Sequence changes in a minibinder against a MarR family regulator

The target is a DNA-binding MarR family transcriptional regulator from Actinomycetes.

Target sequence: MTDVIRLLTRAQKLLSAATDDAMRPHGVRIGQNLLLEALWQDDGLTPGDLAARMGVTTPTVVNTAARMEAAGLLDRRPDPHDGRLVRLYLTPLARAAQQPIEDARRRIADHALATLTPTELHRLTRALEKIVKQMSP

Starting binder sequence: DFFKKILRKVFKKDPKAAREFFRYLVKKFVPDLSPSDYKRYEKQFVKFMKSFAKDNGEDLFDVLFNLLELYFAAIREEIERRAREKKQ

Backbone model:
């Protein structure tokens, strides 16, 4: 009964490890990639905007952003309309990492799914969508 | 060569090596960088290099160098874009 859930957990852990290994040579660690992806699309968001977009808590975004700023990947600037609020901007180094990381993630996805037929991939995708919907608040 | 020698010092956490490397790269790729931009980007670069060296080994010099080339190309494009906008 729990074999499916155990396999899903193992697959996620293996994919996370492969992703971290692929991003680390570009100066990025797992856990930072979602915040980077959001800012690559729309720079200068507040931690609250990012939390809502990412589906995580604002403290989680603040903690991740602090680590990224310490690593030279982002810069925090005051909001021009509310000086108590900050906006998060990517550094040029974080901008330069976008294409190599997107390429690496695409290669990982291709490898992970390589032995699935189109029918298997479609059915897996539908099954995962149902699980995500069932577990969403 | 010169790049490998500097990068080895960065990986030994020599605090001056990252600033020396940044100075070299700026002179090579963006020699007209304003003093205020230089100071800001140097600070970010030093932080990045320290973080990179903490998480990675010297076997990744080629990957790192390719990333830095993209970085300085993006800075050059931004300088050129700002110059065009001032003339409009």
């Amino acid at each position: 009964m729990t074999d499916v859930i155990r396999l899903l957990t193992r697959a996620q852990k293996l994919l996370s490890a492969a992703t971290d290994d692929a991003m680390r040579p570009h100066g990025v660690r797992i856990g930072q990639n979602l915040l980077l992806e959001a800012l690559w699309q729309d720079d200068g968001l507040t931690p609250g905007d990012l939390a809502a977009r990412m589906g995580v808590t604002t403290p989680t975004v603040v903690n991740t952003a602090a680590r990224m700023e310490a690593a030279g990947l982002l810069d925090r600037r005051p909001d021009p309309h509310d000086g108590r609020l900050v906006r998060l901007y990517l550094t040029p180094l974080a901008r330069a990492a976008q294409q190599p990381i997107e390429d690496a993630r695409r290669r990982i996805a291709d490898h992970a799914l390589a032995t699935l037929t189109p029918t298997e991939l479609h059915r897996l995708t539908r099954a995962l969508e149902k699980i995500v919907k069932q577990m969403s608040p | 060569d010169f790049f490998k020698k500097i990068l080895r010092k960065v990986f030994k956490k020599d605090p001056k090596a990252a600033r020396e490397f940044f100075r070299y790269l700026v002179k090579k790729f963006v020699p007209d960088l304003s003093p205020s931009d230089y100071k800001r980007y140097e600070k970010q670069f030093v932080k990045f290099m320290k973080s990179f060296a903490k998480d990675n080994g010297e076997d990744l010099f080629d990957v790192l160098f390719n990333l830095l080339e993209l970085y300085f190309a993006a800075i050059r494009e931004e300088i050129e874009r700002r110059a065009r906008e001032k003339k409009q």

The structures and binding effects described here are a computer model's presumably reasonable guesses, and none has been measured.

1. With histidine in place of Phe45 and isoleucine in place of Leu67, the binder ranks far below the parent sequence (the best design so far, here the starting one). Phe45, in helix 3, only grazes the target's Leu93, while Leu67, in helix 4, rests against its His26, Ala96 and Ala97. The mutant cannot be placed reliably on the target, and either replacement could be responsible.

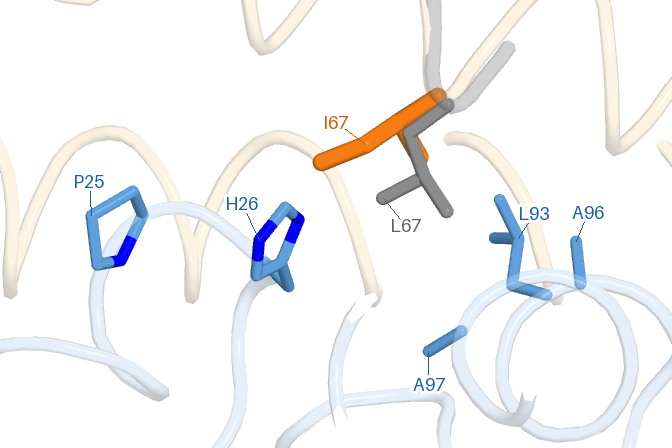
Isoleucine in place of Leu67, overlaid on the parent's pose near target His26, Leu93, Ala96 and Ala97, with the old side chain gray, the new one orange and target residues blue. Throughout, dashed lines are the polar contacts of just the one model drawn; the text follows the consensus of the predictions, so the two can differ.

2. Glutamate in place of Asp55 ranks lower. The aspartate, in helix 3, lies against the target's Arg24 and Arg29 and forms a salt bridge with the latter. Glutamate keeps that bridge and adds a backbone hydrogen bond with Arg24, but loses the packing against Arg29. The charge is unchanged, so the shorter side chain may simply fit better.

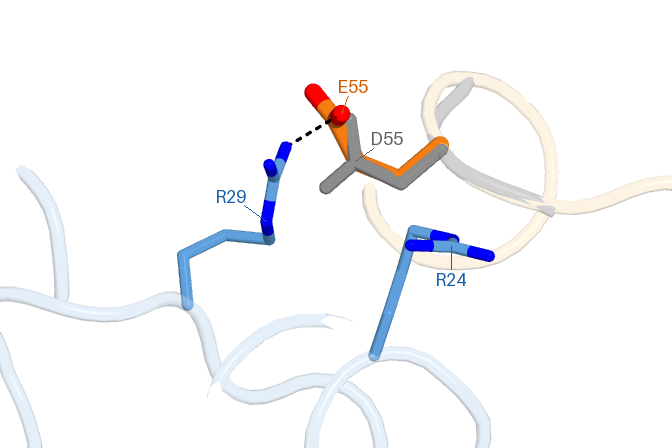
Glutamate in place of Asp55, with target Arg24 and Arg29.

3. Valine in place of Lys47 is predicted to be very harmful. Lysine reaches from helix 3 to the target's Ala70, and without it the model finds no dependable binding arrangement. Valine is short and branches next to the backbone, so it may both miss that contact and suit the helix poorly.

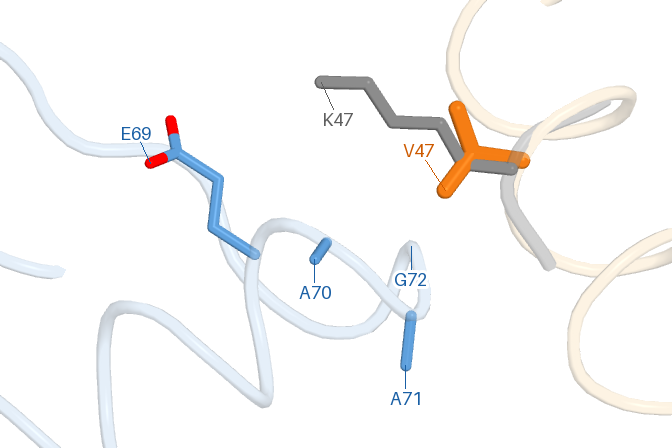
Valine in place of Lys47, with target Glu69, Ala70, Ala71 and Gly72.

4. The mutant with arginine in place of Gln44 scores far below the parent sequence. Glutamine, also in helix 3, sits against the target's Thr91, whereas the mutant's position on the target is uncertain. A longer, positive side chain may be hard to accommodate with the target's Arg77 in the neighborhood.

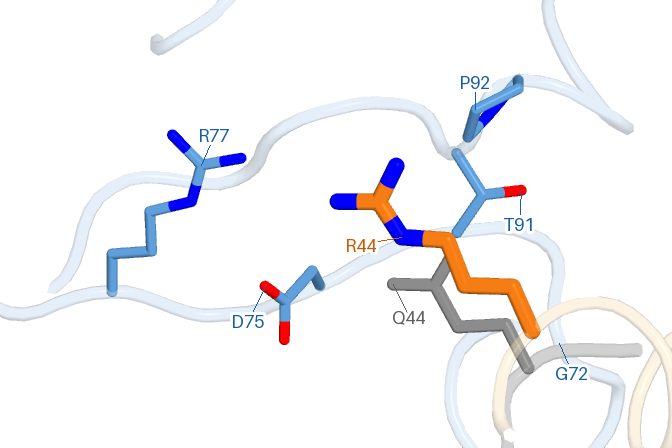
Arginine in place of Gln44, overlaid on the parent's pose near target Asp75, Arg77, Thr91 and Pro92.

5. Leucine in place of Ile6, together with methionine in place of Leu60, ranks higher, and this becomes the parent sequence. Position 6, in helix 1, has no lasting contact with the target before or after. Loop position 60 leans on the target's Pro25 with either side chain. These contacts explain neither the gain nor which replacement supplies it.

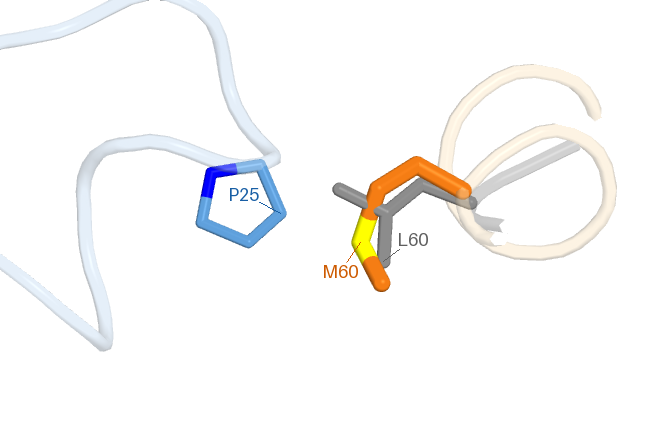
Methionine in place of Leu60, with target Pro25.

6. Combining tryptophan in place of Asp55 with phenylalanine in place of Leu70 ranks much lower, and no trustworthy complex emerges. Tryptophan gives up the salt bridge to the target's Arg29. Phenylalanine puts a rigid ring in helix 4 where leucine meets the target's Ala96 and Pro100. Lost charge pairing and added bulk are both plausible causes.

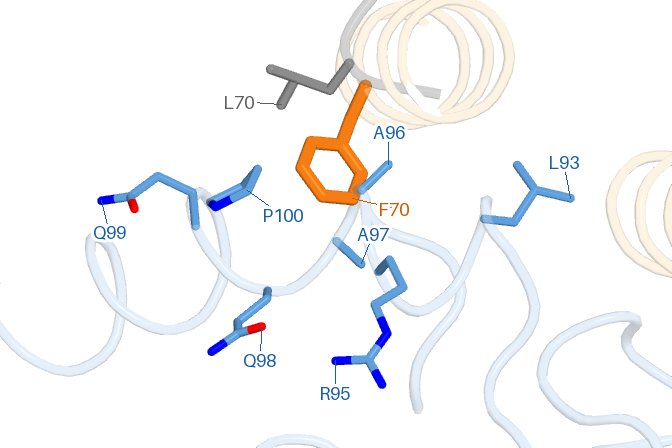
Phenylalanine in place of Leu70, overlaid on the parent's pose near target Arg95, Ala96, Ala97 and Pro100.

7. Valine in place of Ala74 scores far above the parent sequence and is carried forward. From helix 4, alanine reaches only the target's Pro92. Valine keeps that contact and extends to Arg95 and Ala96 on the same target helix. Its extra methyl groups probably fill spare room between the helices, burying more nonpolar surface.

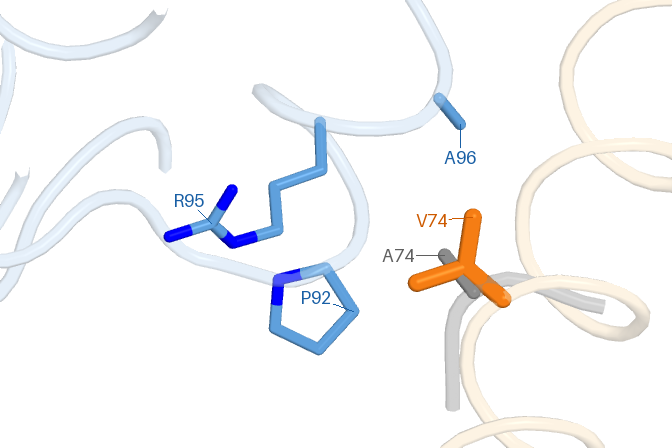
Valine in place of Ala74, with target Pro92, Arg95 and Ala96.

8. Glutamate in place of Asn56 is predicted to be harmful. This loop asparagine lies against the target's Arg24 and hydrogen-bonds to its backbone. Glutamate trades that for a salt bridge to the same arginine, but the binder's Asp55 loses both its packing on Arg24 and its bridge to Arg29. Binder Phe48 also leaves target Gly27, while binder Val63 picks up target His26. The new charge pair apparently does not repay the disruption around it.

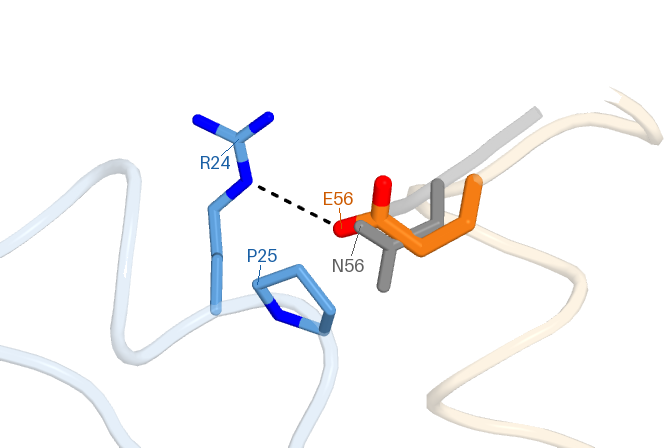
Glutamate in place of Asn56, with target Arg24 and Pro25.

9. Tyrosine in place of Phe45 is predicted to be harmless, though no better, so phenylalanine stays. Both rings only brush the target's Leu93. The added hydroxyl seems to matter little at the edge of the interface.

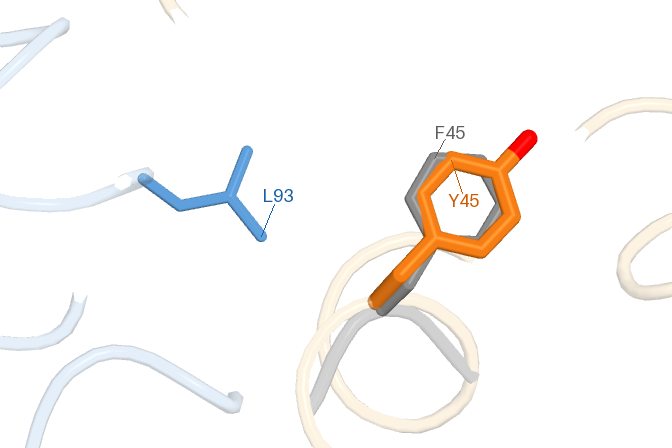
Tyrosine in place of Phe45, with target Leu93.

10. With tyrosine in place of Leu68, the mutant ranks far lower. Leucine, in helix 4, makes marginal contact with the target's Leu93, and tyrosine has no consistent target partner. So small a loss hardly explains the result. The larger ring may instead disturb the binder's own packing.

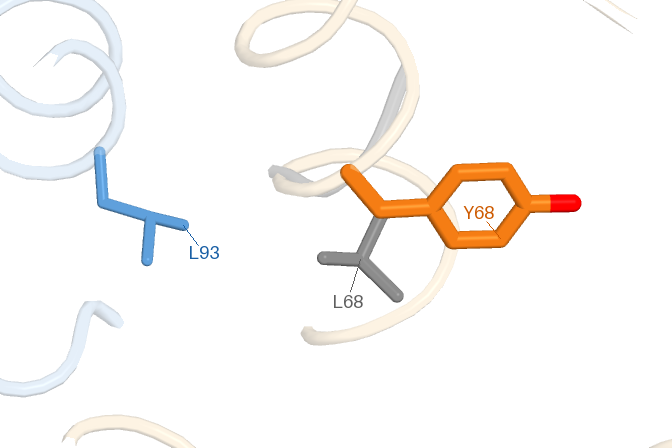
Tyrosine in place of Leu68, with target Leu93.

11. Arginine in place of Phe48 scores far below the parent sequence. The phenylalanine ring projects from helix 3 to meet the target's His26, Gly27, Leu73 and Leu93. With arginine, the model settles on no convincing complex, probably because a flexible, charged side chain is a poor match for this largely nonpolar patch.

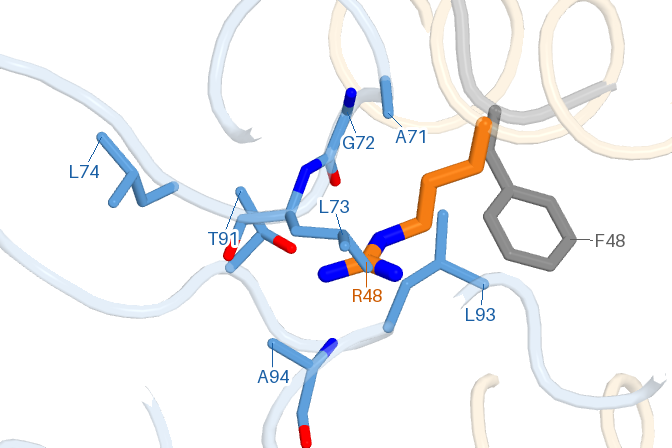
Arginine in place of Phe48, overlaid on the parent's pose near target Ala71, Leu73 and Leu93.

12. Tryptophan in place of Phe48, paired with isoleucine in place of Leu67, is predicted to be very harmful. Both original residues touch the target's His26, and the mutant's docking is unreliable. Tryptophan may be too large for the space by the target's Leu73 and Leu93, or isoleucine's branching may fit badly by its Ala96 and Ala97. This isoleucine also appears in mutant 1, but never alone, so its share of the damage is unknown.

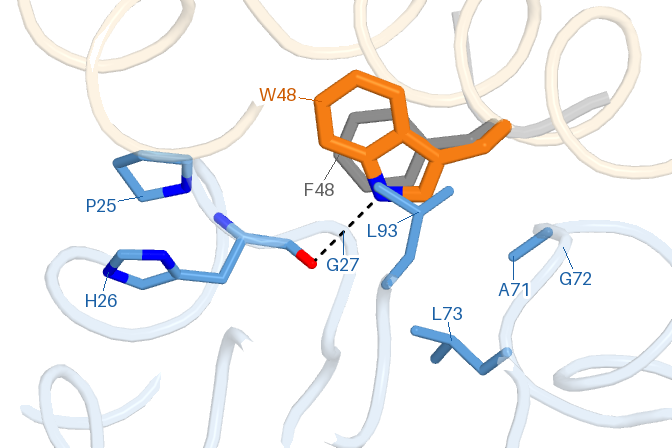
Tryptophan in place of Phe48, with target His26, Gly27, Leu73 and Leu93.

13. Glutamine in place of Leu70 ranks about level with the parent sequence and is not kept. It still meets the target's Ala96 but no longer reaches Pro100. That suggests the proline contact is dispensable and the position can accept a polar side chain.

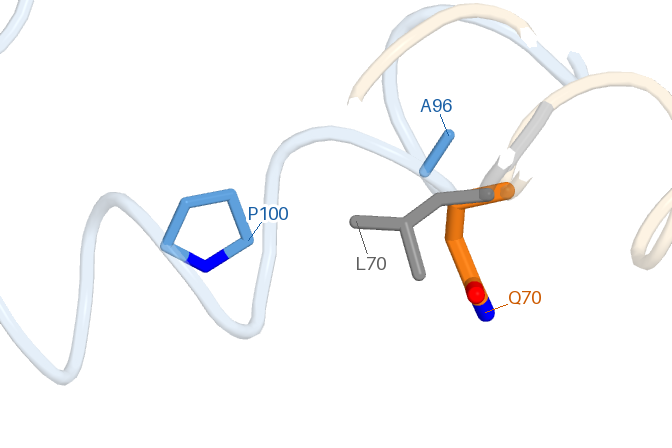
Glutamine in place of Leu70, with target Ala96 and Pro100.

14. Asparagine in place of Arg40 is predicted to make little difference, and arginine stays. In helix 3, the arginine sits near the target's Arg77, another positive charge. Asparagine removes that pairing and just skims the target's Asp75. Any repulsion was presumably mild, perhaps screened by water.

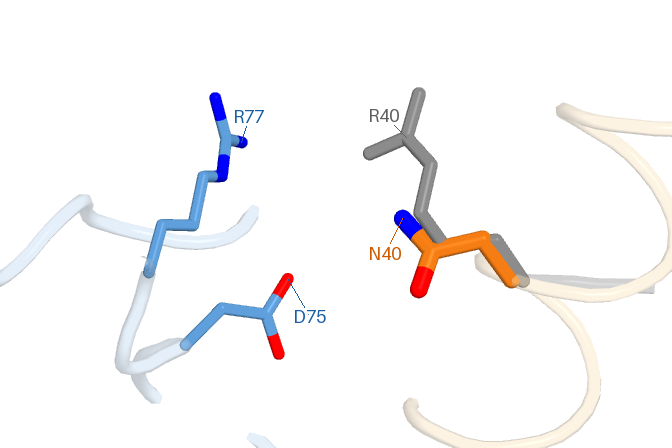
Asparagine in place of Arg40, with target Asp75 and Arg77.

15. Restoring leucine in place of Met60 scores about the same, so the parent sequence keeps methionine. Either residue covers the target's Pro25, although with leucine the binder's Phe48 loses touch with target His26. This hints that mutant 5 owed more to Leu6 than to Met60, but Val74 has been added since, so the comparison is indirect.

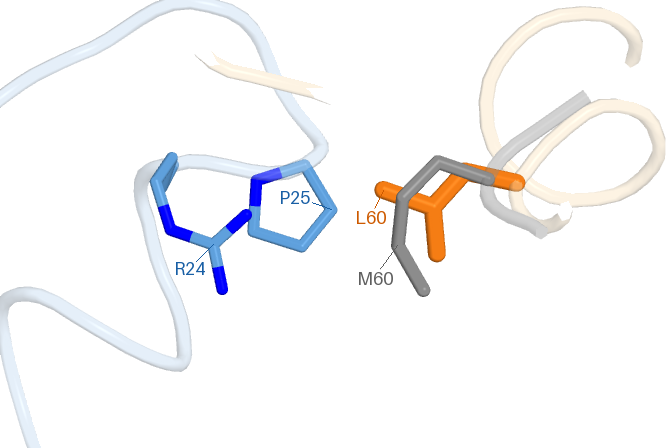
Leucine in place of Met60, with target Arg24 and Pro25.

16. The mutant with leucine in place of Phe48 and asparagine in place of Asp55 ranks much lower, with no credible placement on the target. Leucine offers less surface than the ring to the target's Leu73 and Leu93. Asparagine keeps aspartate's size but lacks the charge that pairs with the target's Arg29. Either loss, or both, could account for the drop.

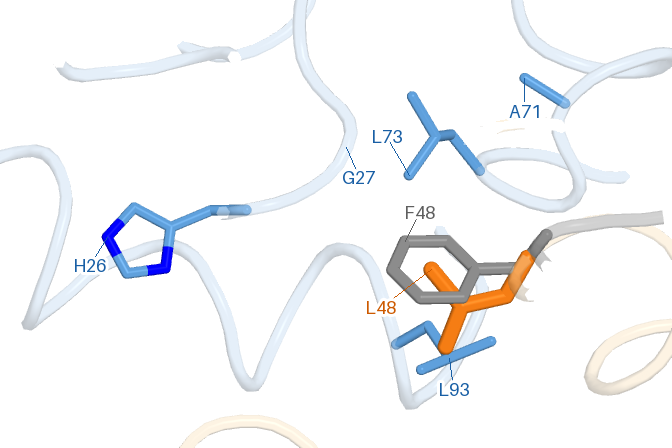
Leucine in place of Phe48, overlaid on the parent's pose near target His26, Gly27, Leu73 and Leu93.

17. Histidine in place of Leu67 is predicted to be helpful and is carried forward. It preserves leucine's contacts with the target's His26, Ala96 and Ala97, and adds hydrogen bonds to His26 and to the backbone of target Leu93. The likely advantage is that its ring fills similar space while offering nitrogen atoms to polar partners that leucine cannot satisfy.

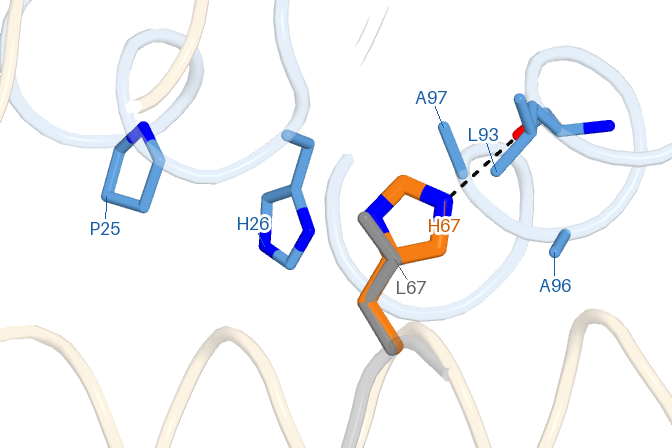
Histidine in place of Leu67, with target His26, Leu93, Ala96 and Ala97.

The best design overall is mutant 17, which carries Leu6, Met60, His67 and Val74. It ranks far above the starting binder, and its interface is modelled with confidence.

Final binder sequence: DFFKKLLRKVFKKDPKAAREFFRYLVKKFVPDLSPSDYKRYEKQFVKFMKSFAKDNGEDMFDVLFNHLELYFAVIREEIERRAREKKQ

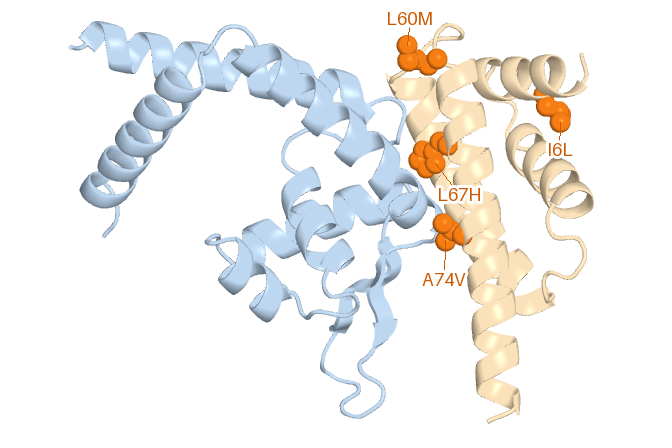
The whole final complex, with the target pale blue, the binder pale orange and the side chains that differ from the start as orange spheres.

Against this target, the predictions favor close packing by binder helices 3 and 4, supported by well-placed polar groups. On helix 3, they favor phenylalanine at 48 against the target's His26, Leu73 and Leu93, with Gln44 and Lys47 retained by its Thr91 and Ala70. On helix 4, they favor a compact hydrophobic valine at 74 against the target's Pro92, Arg95 and Ala96, and a histidine at 67 that both packs and hydrogen-bonds. Around the target's Arg24 and Arg29, the short Asp55 and neutral Asn56 are preferred to glutamate.

Binder Tyr41, Tyr71 and Ile75 surround the target's Pro92, and binder Phe52 and Val63 meet its Pro25, but none of these was varied. Position 60 takes leucine or methionine, and Asn40, Tyr45 and Gln70 each look tolerable.

The predictions argue against arginine at 44 or 48, valine at 47 and tyrosine at 68. Isoleucine at 67, histidine at 45, phenylalanine at 70, tryptophan or leucine at 48, and tryptophan or asparagine at 55 also deserve caution, although each fared poorly only as part of a pair.